# Reshaping a minibinder against an Alphatristromavirus structural protein

The surface this binder covers is a short loop and the helix that follows it, where greasy side chains lie among charged ones. It belongs to a structural protein from Alphatristromavirus.

The target sequence: MSRTIEKLDKKIEEDVTRILELFHNVSTLECNTDLRCMLKKAKMIVELNKRLDELLFQLAFVYNTVVNSGDSVMRGMIEDIVDMMAQYGVITMTRWEMAVEKTVNYRKRMDRECRGNETRKA

The starting minibinder, 63 residues long: FFDDLSPEEQEFLRRAARGGRDAYLRALAEIVRRIFGDDDPDEAYAIAEAVVDENPEQFRFLN

This is the structural model for those sequences.
Amino acid sequence: MSRTIEKLDKKIEEDVTRILELFHNVSTLECNTDLRCMLKKAKMIVELNKRLDELLFQLAFVYNTVVNSGDSVMRGMIEDIVDMMAQYGVITMTRWEMAVEKTVNYRKRMDRECRGNETRKA
Amino acid sequence: FFDDLSPEEQEFLRRAARGGRDAYLRALAEIVRRIFGDDDPDEAYAIAEAVVDENPEQFRFLN
């Protein structure tokens, strides 16, 4: 648990830093009608959204686990990261809520597949 | 519009627009692949989508 938390904190810090840098670059780039600039900005937006989807899924997966176990320290840390990103406009709270729902649905799907495989006996 | 493209590329996009949004995005994605040298067609299409989504006034003709 302790070593997993330490590794998660470092990875989260790196991922958040990259997202904030990319968000800043996207937010400050002005292209007007220059297509090459528009394409460059769009490429950064695609990368930003990919990194956000990955981070939010990972955070939501851990969040579901720590809510069930009652680890209030890790829960609070995740909530603080999410709140900070929402306050800066990097995400909406709706986007966070969708990520949480996605991990719940993912876990339910895996449970059904495991049960389905166990009941398929020839 | 898109004066930094060659006349051939501009005509390519104009013809693709007649086929609707998806045909236009596929054509723009081809231009993306040429500009960035990227072999990932799904990423190129996503970039084309983002350009259109981020500039709704300029791409109103696709609606």

All structures and outcomes here are computed predictions, assessed at the interface rather than measured. Each round mutates the parent sequence, meaning the best design so far.

## I31->F + F36->Y + I47->E

Does I31->F + F36->Y + I47->E push predicted affinity up or down? Far down. In the parent sequence, F36 rests on target L39 and K43, I47 covers target A42, K43 and V46, and I31 has no consistent partner. The variant finds no reliable pose. Burying a charge at 47 is a plausible cause, though any of the three mutations could contribute.

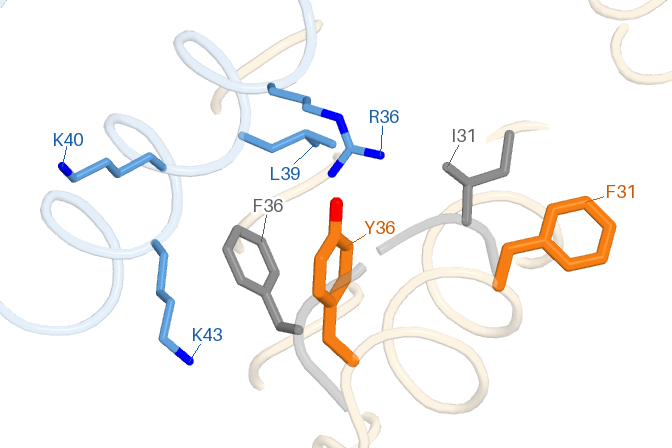
F36->Y and I31->F overlaid on the parent pose near target R36, L39, K40 and K43, with old side chains gray, new ones orange and target residues blue. Only one of the repeated predictions is pictured each time, with dashes for its possible hydrogen bonds; some don't hold up in repeat predictions, and the text doesn't count them.

## F2->T + I47->K

How does binding fare with F2->T + I47->K? It is predicted to be badly impaired. Both mutations replace greasy contacts with polar groups, F2 at target L35 and I47 on the target helix, and the binder cannot be placed with confidence. The new lysine may also repel target K43.

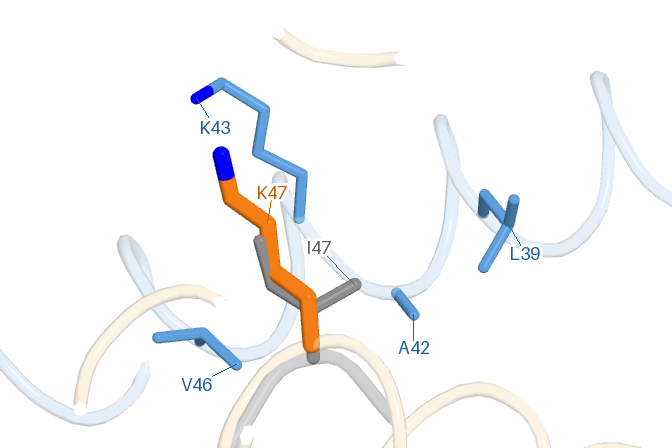
I47->K overlaid on the parent pose, beside target A42, K43 and V46.

## D4->V + L5->M + V51->W

What is the expected effect of D4->V + L5->M + V51->W? Weaker binding. Binder position 4 trades a hydrogen bond to the backbone of target R36 for contact with L35, which position 5 lets go. W51 spreads from target L39 onto L35 and M38, but this wider reach does not rescue the combination.

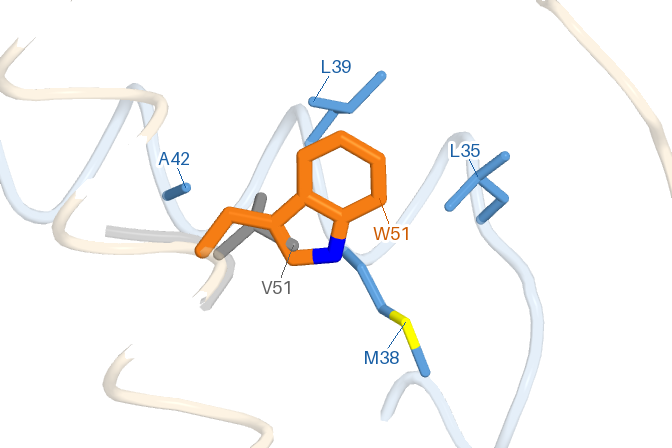
V51->W among target L35, M38, L39 and A42.

## A50->V

Which way does A50->V move modelled affinity? Up. On the binder's third helix, alanine reaches only target A42, while valine also reaches I45. Its two extra methyl groups probably fill space against this nonpolar patch. Elsewhere, binder F1 gains target T33 and F36 gains K40, while binder E54 leaves I45. This becomes the parent sequence.

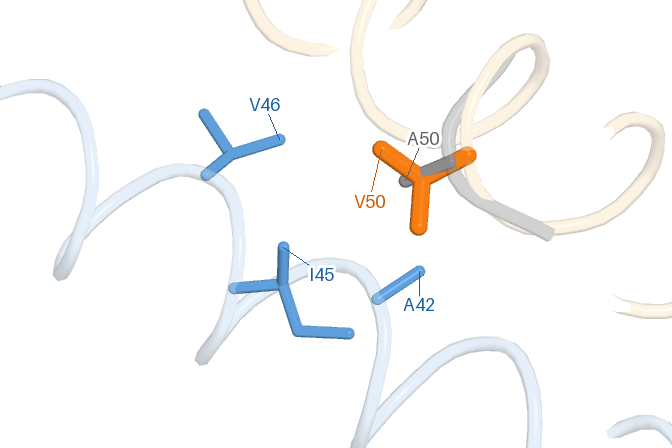
A50->V facing target A42, I45 and V46.

## V32->W + V51->I

What becomes of binding with V32->W + V51->I? The prediction is severe impairment. Both valines lean on target L39, and no dependable pose emerges after the swap. Two larger side chains may overcrowd that leucine.

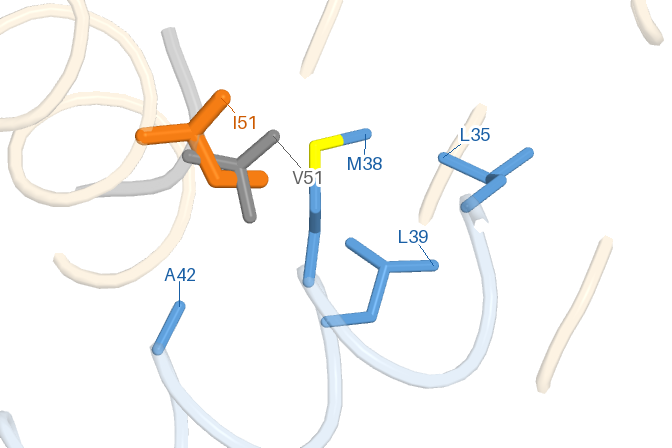
V51->I near target L35, M38, L39 and A42.

## F1->L + D4->E + D38->N

What should we expect from F1->L + D4->E + D38->N? Little change in predicted binding. Binder F1 gives up target T33, L35 and M38, D4 loses its hydrogen bonds to the target backbone, and D38 loses its salt bridge to target K43. Relief of repulsion between binder D4 and target D34 may compensate, but the contacts do not fully explain the tie. The parent sequence stays.

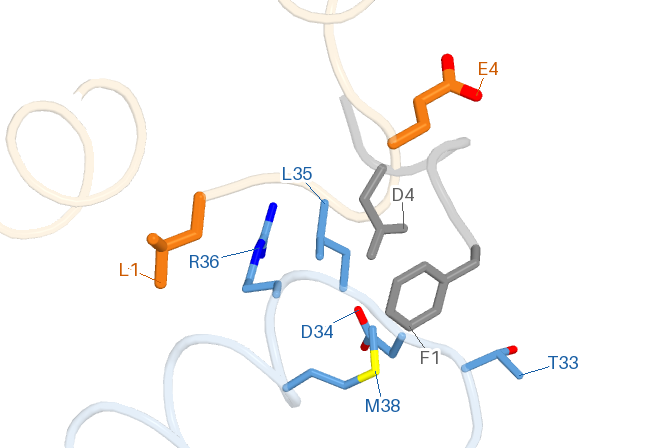
D4->E and F1->L beside target T33, D34, L35, R36 and M38.

## V50->A + V51->L

Does V50->A + V51->L raise or lower computed affinity? Neither, it seems. Here alanine keeps both target A42 and I45, binder E54 returns to I45, and position 51 shifts from target L39 to M38. Leucine may offset the loss of valine at 50, but the pair is not kept.

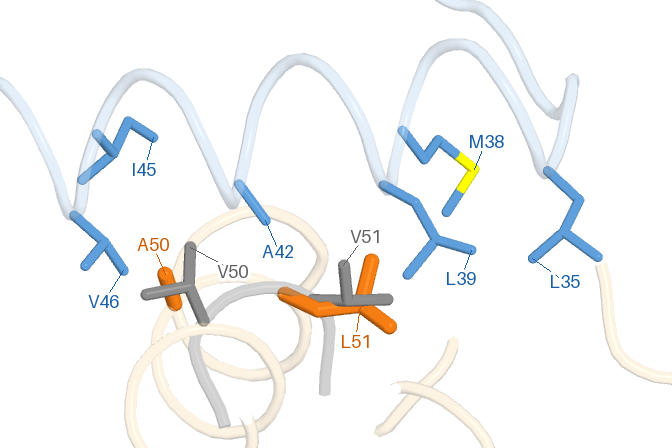
V50->A and V51->L with target M38, L39, A42 and I45.

## F2->L + V50->A + V51->L

How does binding respond to F2->L + V50->A + V51->L? It is essentially unchanged in the model. Positions 50 and 51 repeat the previous round's contacts, while binder position 2 releases target L35. That contact looks dispensable here, and the parent sequence stands.

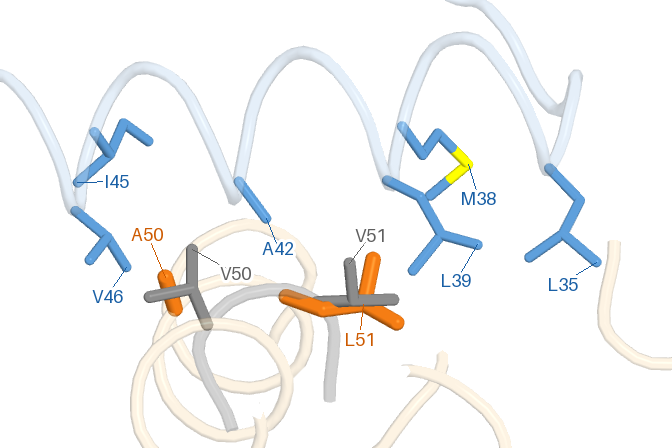
V50->A and V51->L near target L35, M38, L39, A42, I45 and V46.

## I47->W

What is I47->W expected to do to binding? Diminish it. Tryptophan meets the same target residues as isoleucine: A42, K43 and V46. Elsewhere, binder D3 gains hydrogen bonds to target T33, but binder E43 loses its salt bridge to target K43, and F36 slips off K40. The bulky ring probably nudges the binder into a poorer fit.

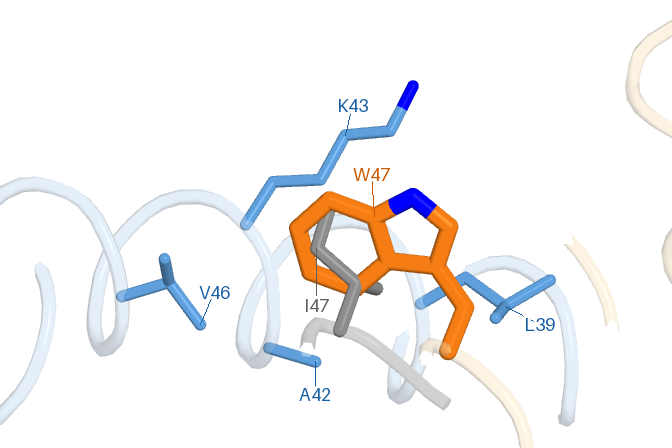
I47->W against target L39, A42, K43 and V46.

## A46->R

Is predicted affinity higher or lower with A46->R? Apparently neither. Binder position 46 touches target V46 with either side chain, suggesting an edge site where arginine's charge can stay in water. The mutation is left behind.

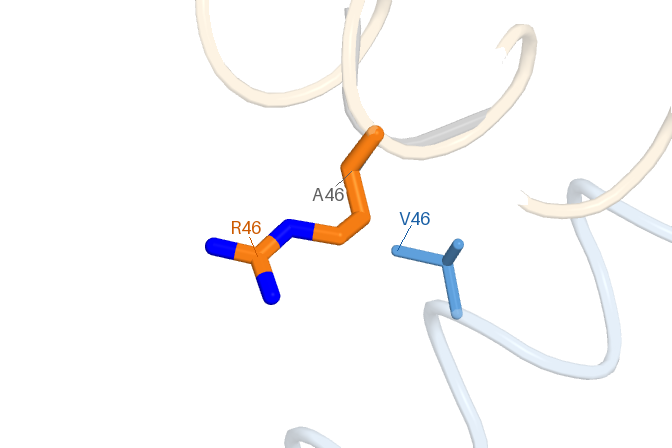
Binder A46->R next to target V46.

## N55->H

How does N55->H turn out? Modelled binding is about the same. Histidine lies against target M38 just as asparagine does, adding no new partner, so this binder loop keeps N55.

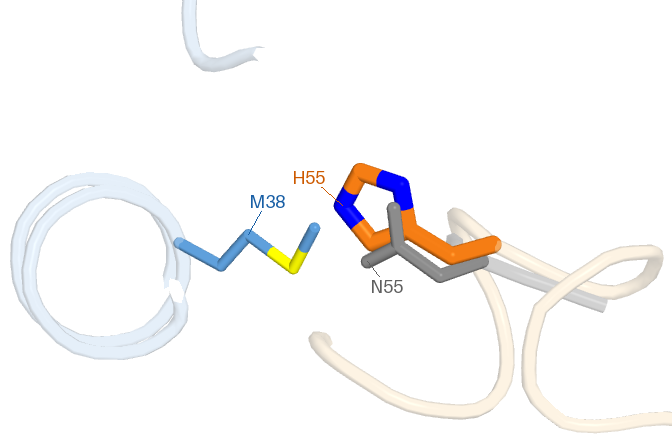
N55->H beside target M38.

## F1->L + F2->L + F36->H

What effect should F1->L + F2->L + F36->H have? It is expected to enhance binding. Binder L1 keeps target L35 and M38 but drops T33, which binder Q58 picks up. L2 only grazes target L35, and H36 holds target L39 and K43 without K40. These mostly thinner contacts do not explain the gain, and no single mutation can claim it. All three enter the parent sequence.

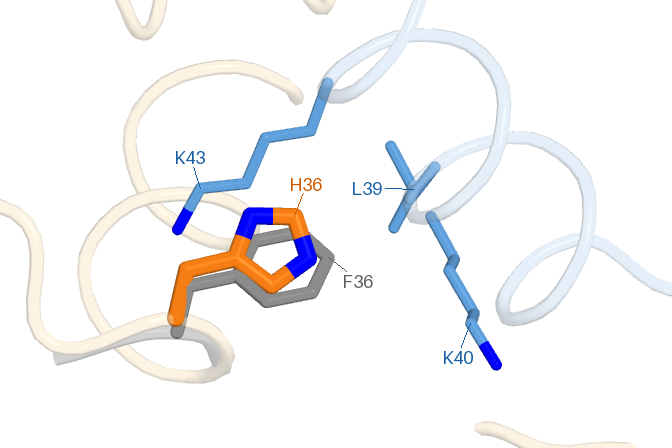
F36->H with target L39, K40 and K43.

## D4->S + I31->V + A46->R

Does D4->S + I31->V + A46->R tip predicted affinity either way? Seemingly not. Serine replaces the like-charge encounter with target D34 with a hydrogen bond, while V31 and R46 merely brush target L39 and V46, respectively. The friendlier chemistry brings no clear net benefit, and none is carried forward.

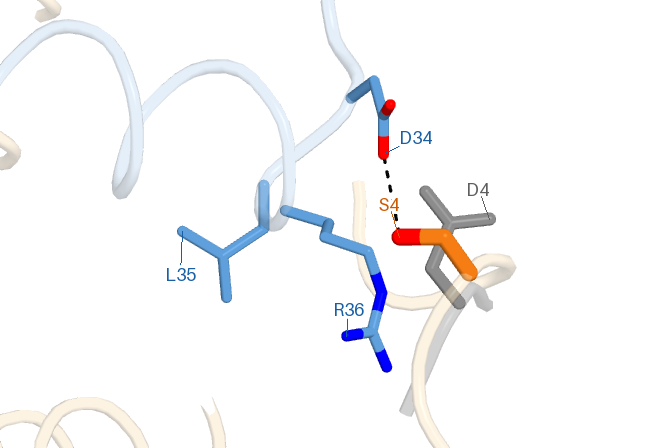
D4->S near target D34, L35 and R36.

## L1->W + I47->D + V51->L

What happens to binding with L1->W + I47->D + V51->L? It is predicted to suffer greatly. In the parent sequence, L1 covers target L35 and M38, V51 covers M38 and L39, and I47 sits on A42, K43 and V46. The variant has no trustworthy pose. As in the first two rounds, a charge at 47 is the suspect, again with other mutations alongside.

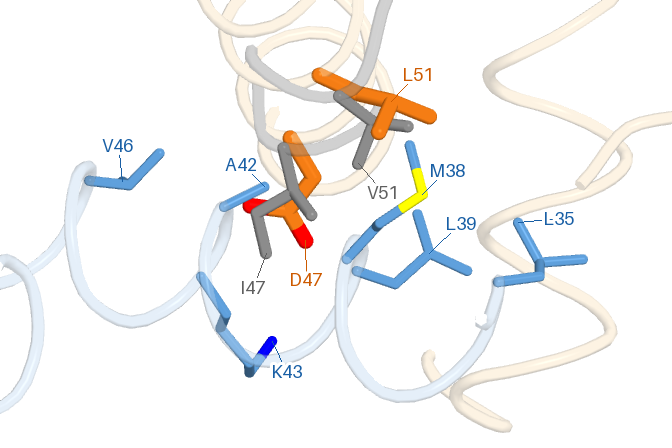
I47->D and V51->L with target M38, L39, A42, K43 and V46.

## H36->F + V51->A

What is the forecast for H36->F + V51->A? Stronger predicted binding. Phenylalanine regains target K40 alongside L39 and K43, while A51 only skims the M38 and L39 that valine pressed against. Binder D38 forms a salt bridge with target K43, and binder L28 reaches target L35. A smaller residue at 51 may let the helices settle, though the restored ring could matter too. Both join the parent sequence.

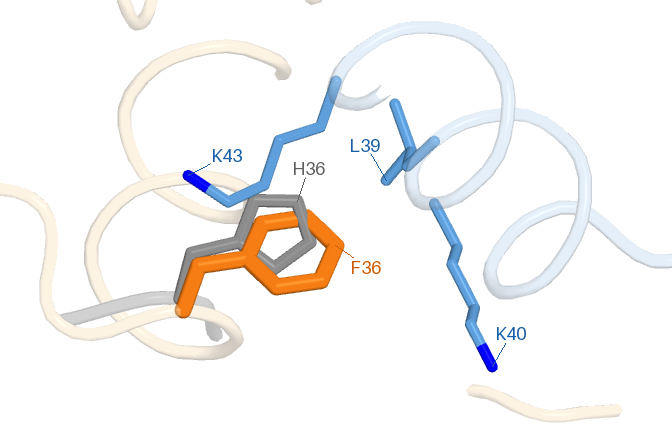
H36->F facing target L39, K40 and K43.

## L28->F + V50->F + F59->A

Does L28->F + V50->F + F59->A send modelled affinity up or down? Sharply down. Binder position 28 keeps target L39 but loses L35, A59 no longer reaches target M38, and binder D4 loses its hydrogen bonds with target R36. F50 meets the same target A42 and I45 as valine. Excess bulk and lost coverage may both contribute.

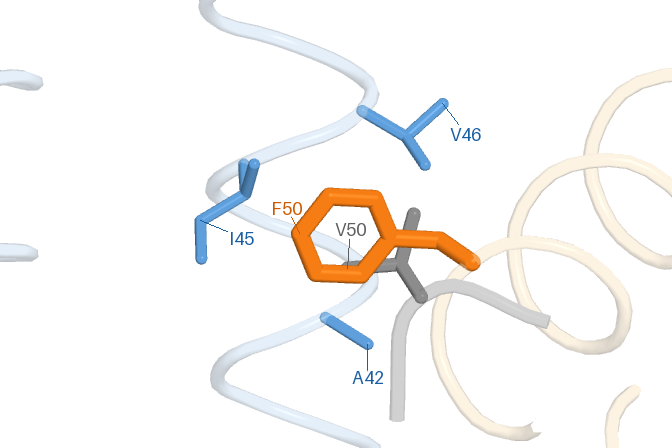
V50->F against target A42, I45 and V46.

## D4->S

How does binding fare with D4->S alone? It is predicted to stay about level. Serine gains a hydrogen bond to target D34 and removes the charge repulsion, but gives up aspartate's hydrogen bonds and packing with target R36. The trade appears even, so D4 stays.

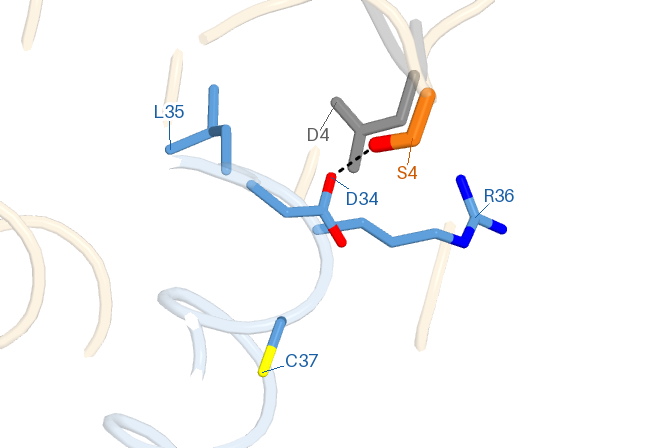
D4->S beside target D34, L35, R36 and C37.

## The design with F1->L + F2->L + A50->V + V51->A

The best design overall is: LLDDLSPEEQEFLRRAARGGRDAYLRALAEIVRRIFGDDDPDEAYAIAEVAVDENPEQFRFLN

It is predicted to bind far better than the starting minibinder, and its interface is modelled with confidence.

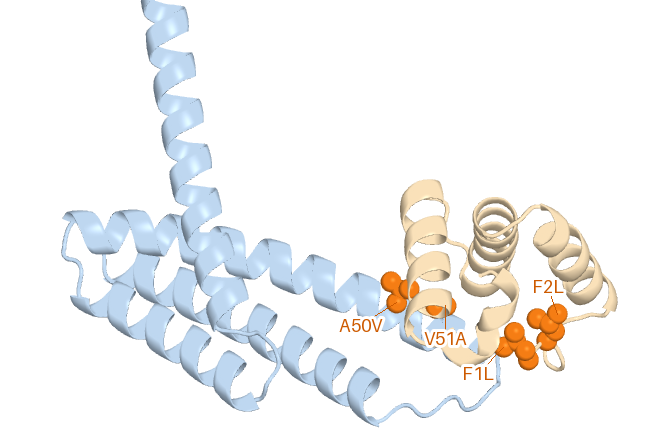
The final complex, with the target pale blue, the binder pale orange and side chains that differ from the start as orange spheres.

## What this target wants

The predictions favor medium-sized, branched hydrophobic residues against target A42, I45 and V46. Binder I47 and V50 have the clearest support, since single mutations show isoleucine beating tryptophan at 47 and valine beating alanine at 50.

Target L35, M38 and L39 take a nonpolar cover from binder L1, L5, L28, V32, F36 and F59. Phenylalanine at 36 and a small alanine at 51 are favored as a pair, although histidine at 36 also appears in an improved design. Around this core, binder E9 and D38 form salt bridges with target R36 and K43. Binder positions 4, 46 and 55 tolerate serine, arginine and histidine, respectively.

The predictions argue against tryptophan at 47. They also disfavor a charge of either sign there, large rings at 28, 32, 50 or 51, and trimming F59, though those warnings come only from combined mutations.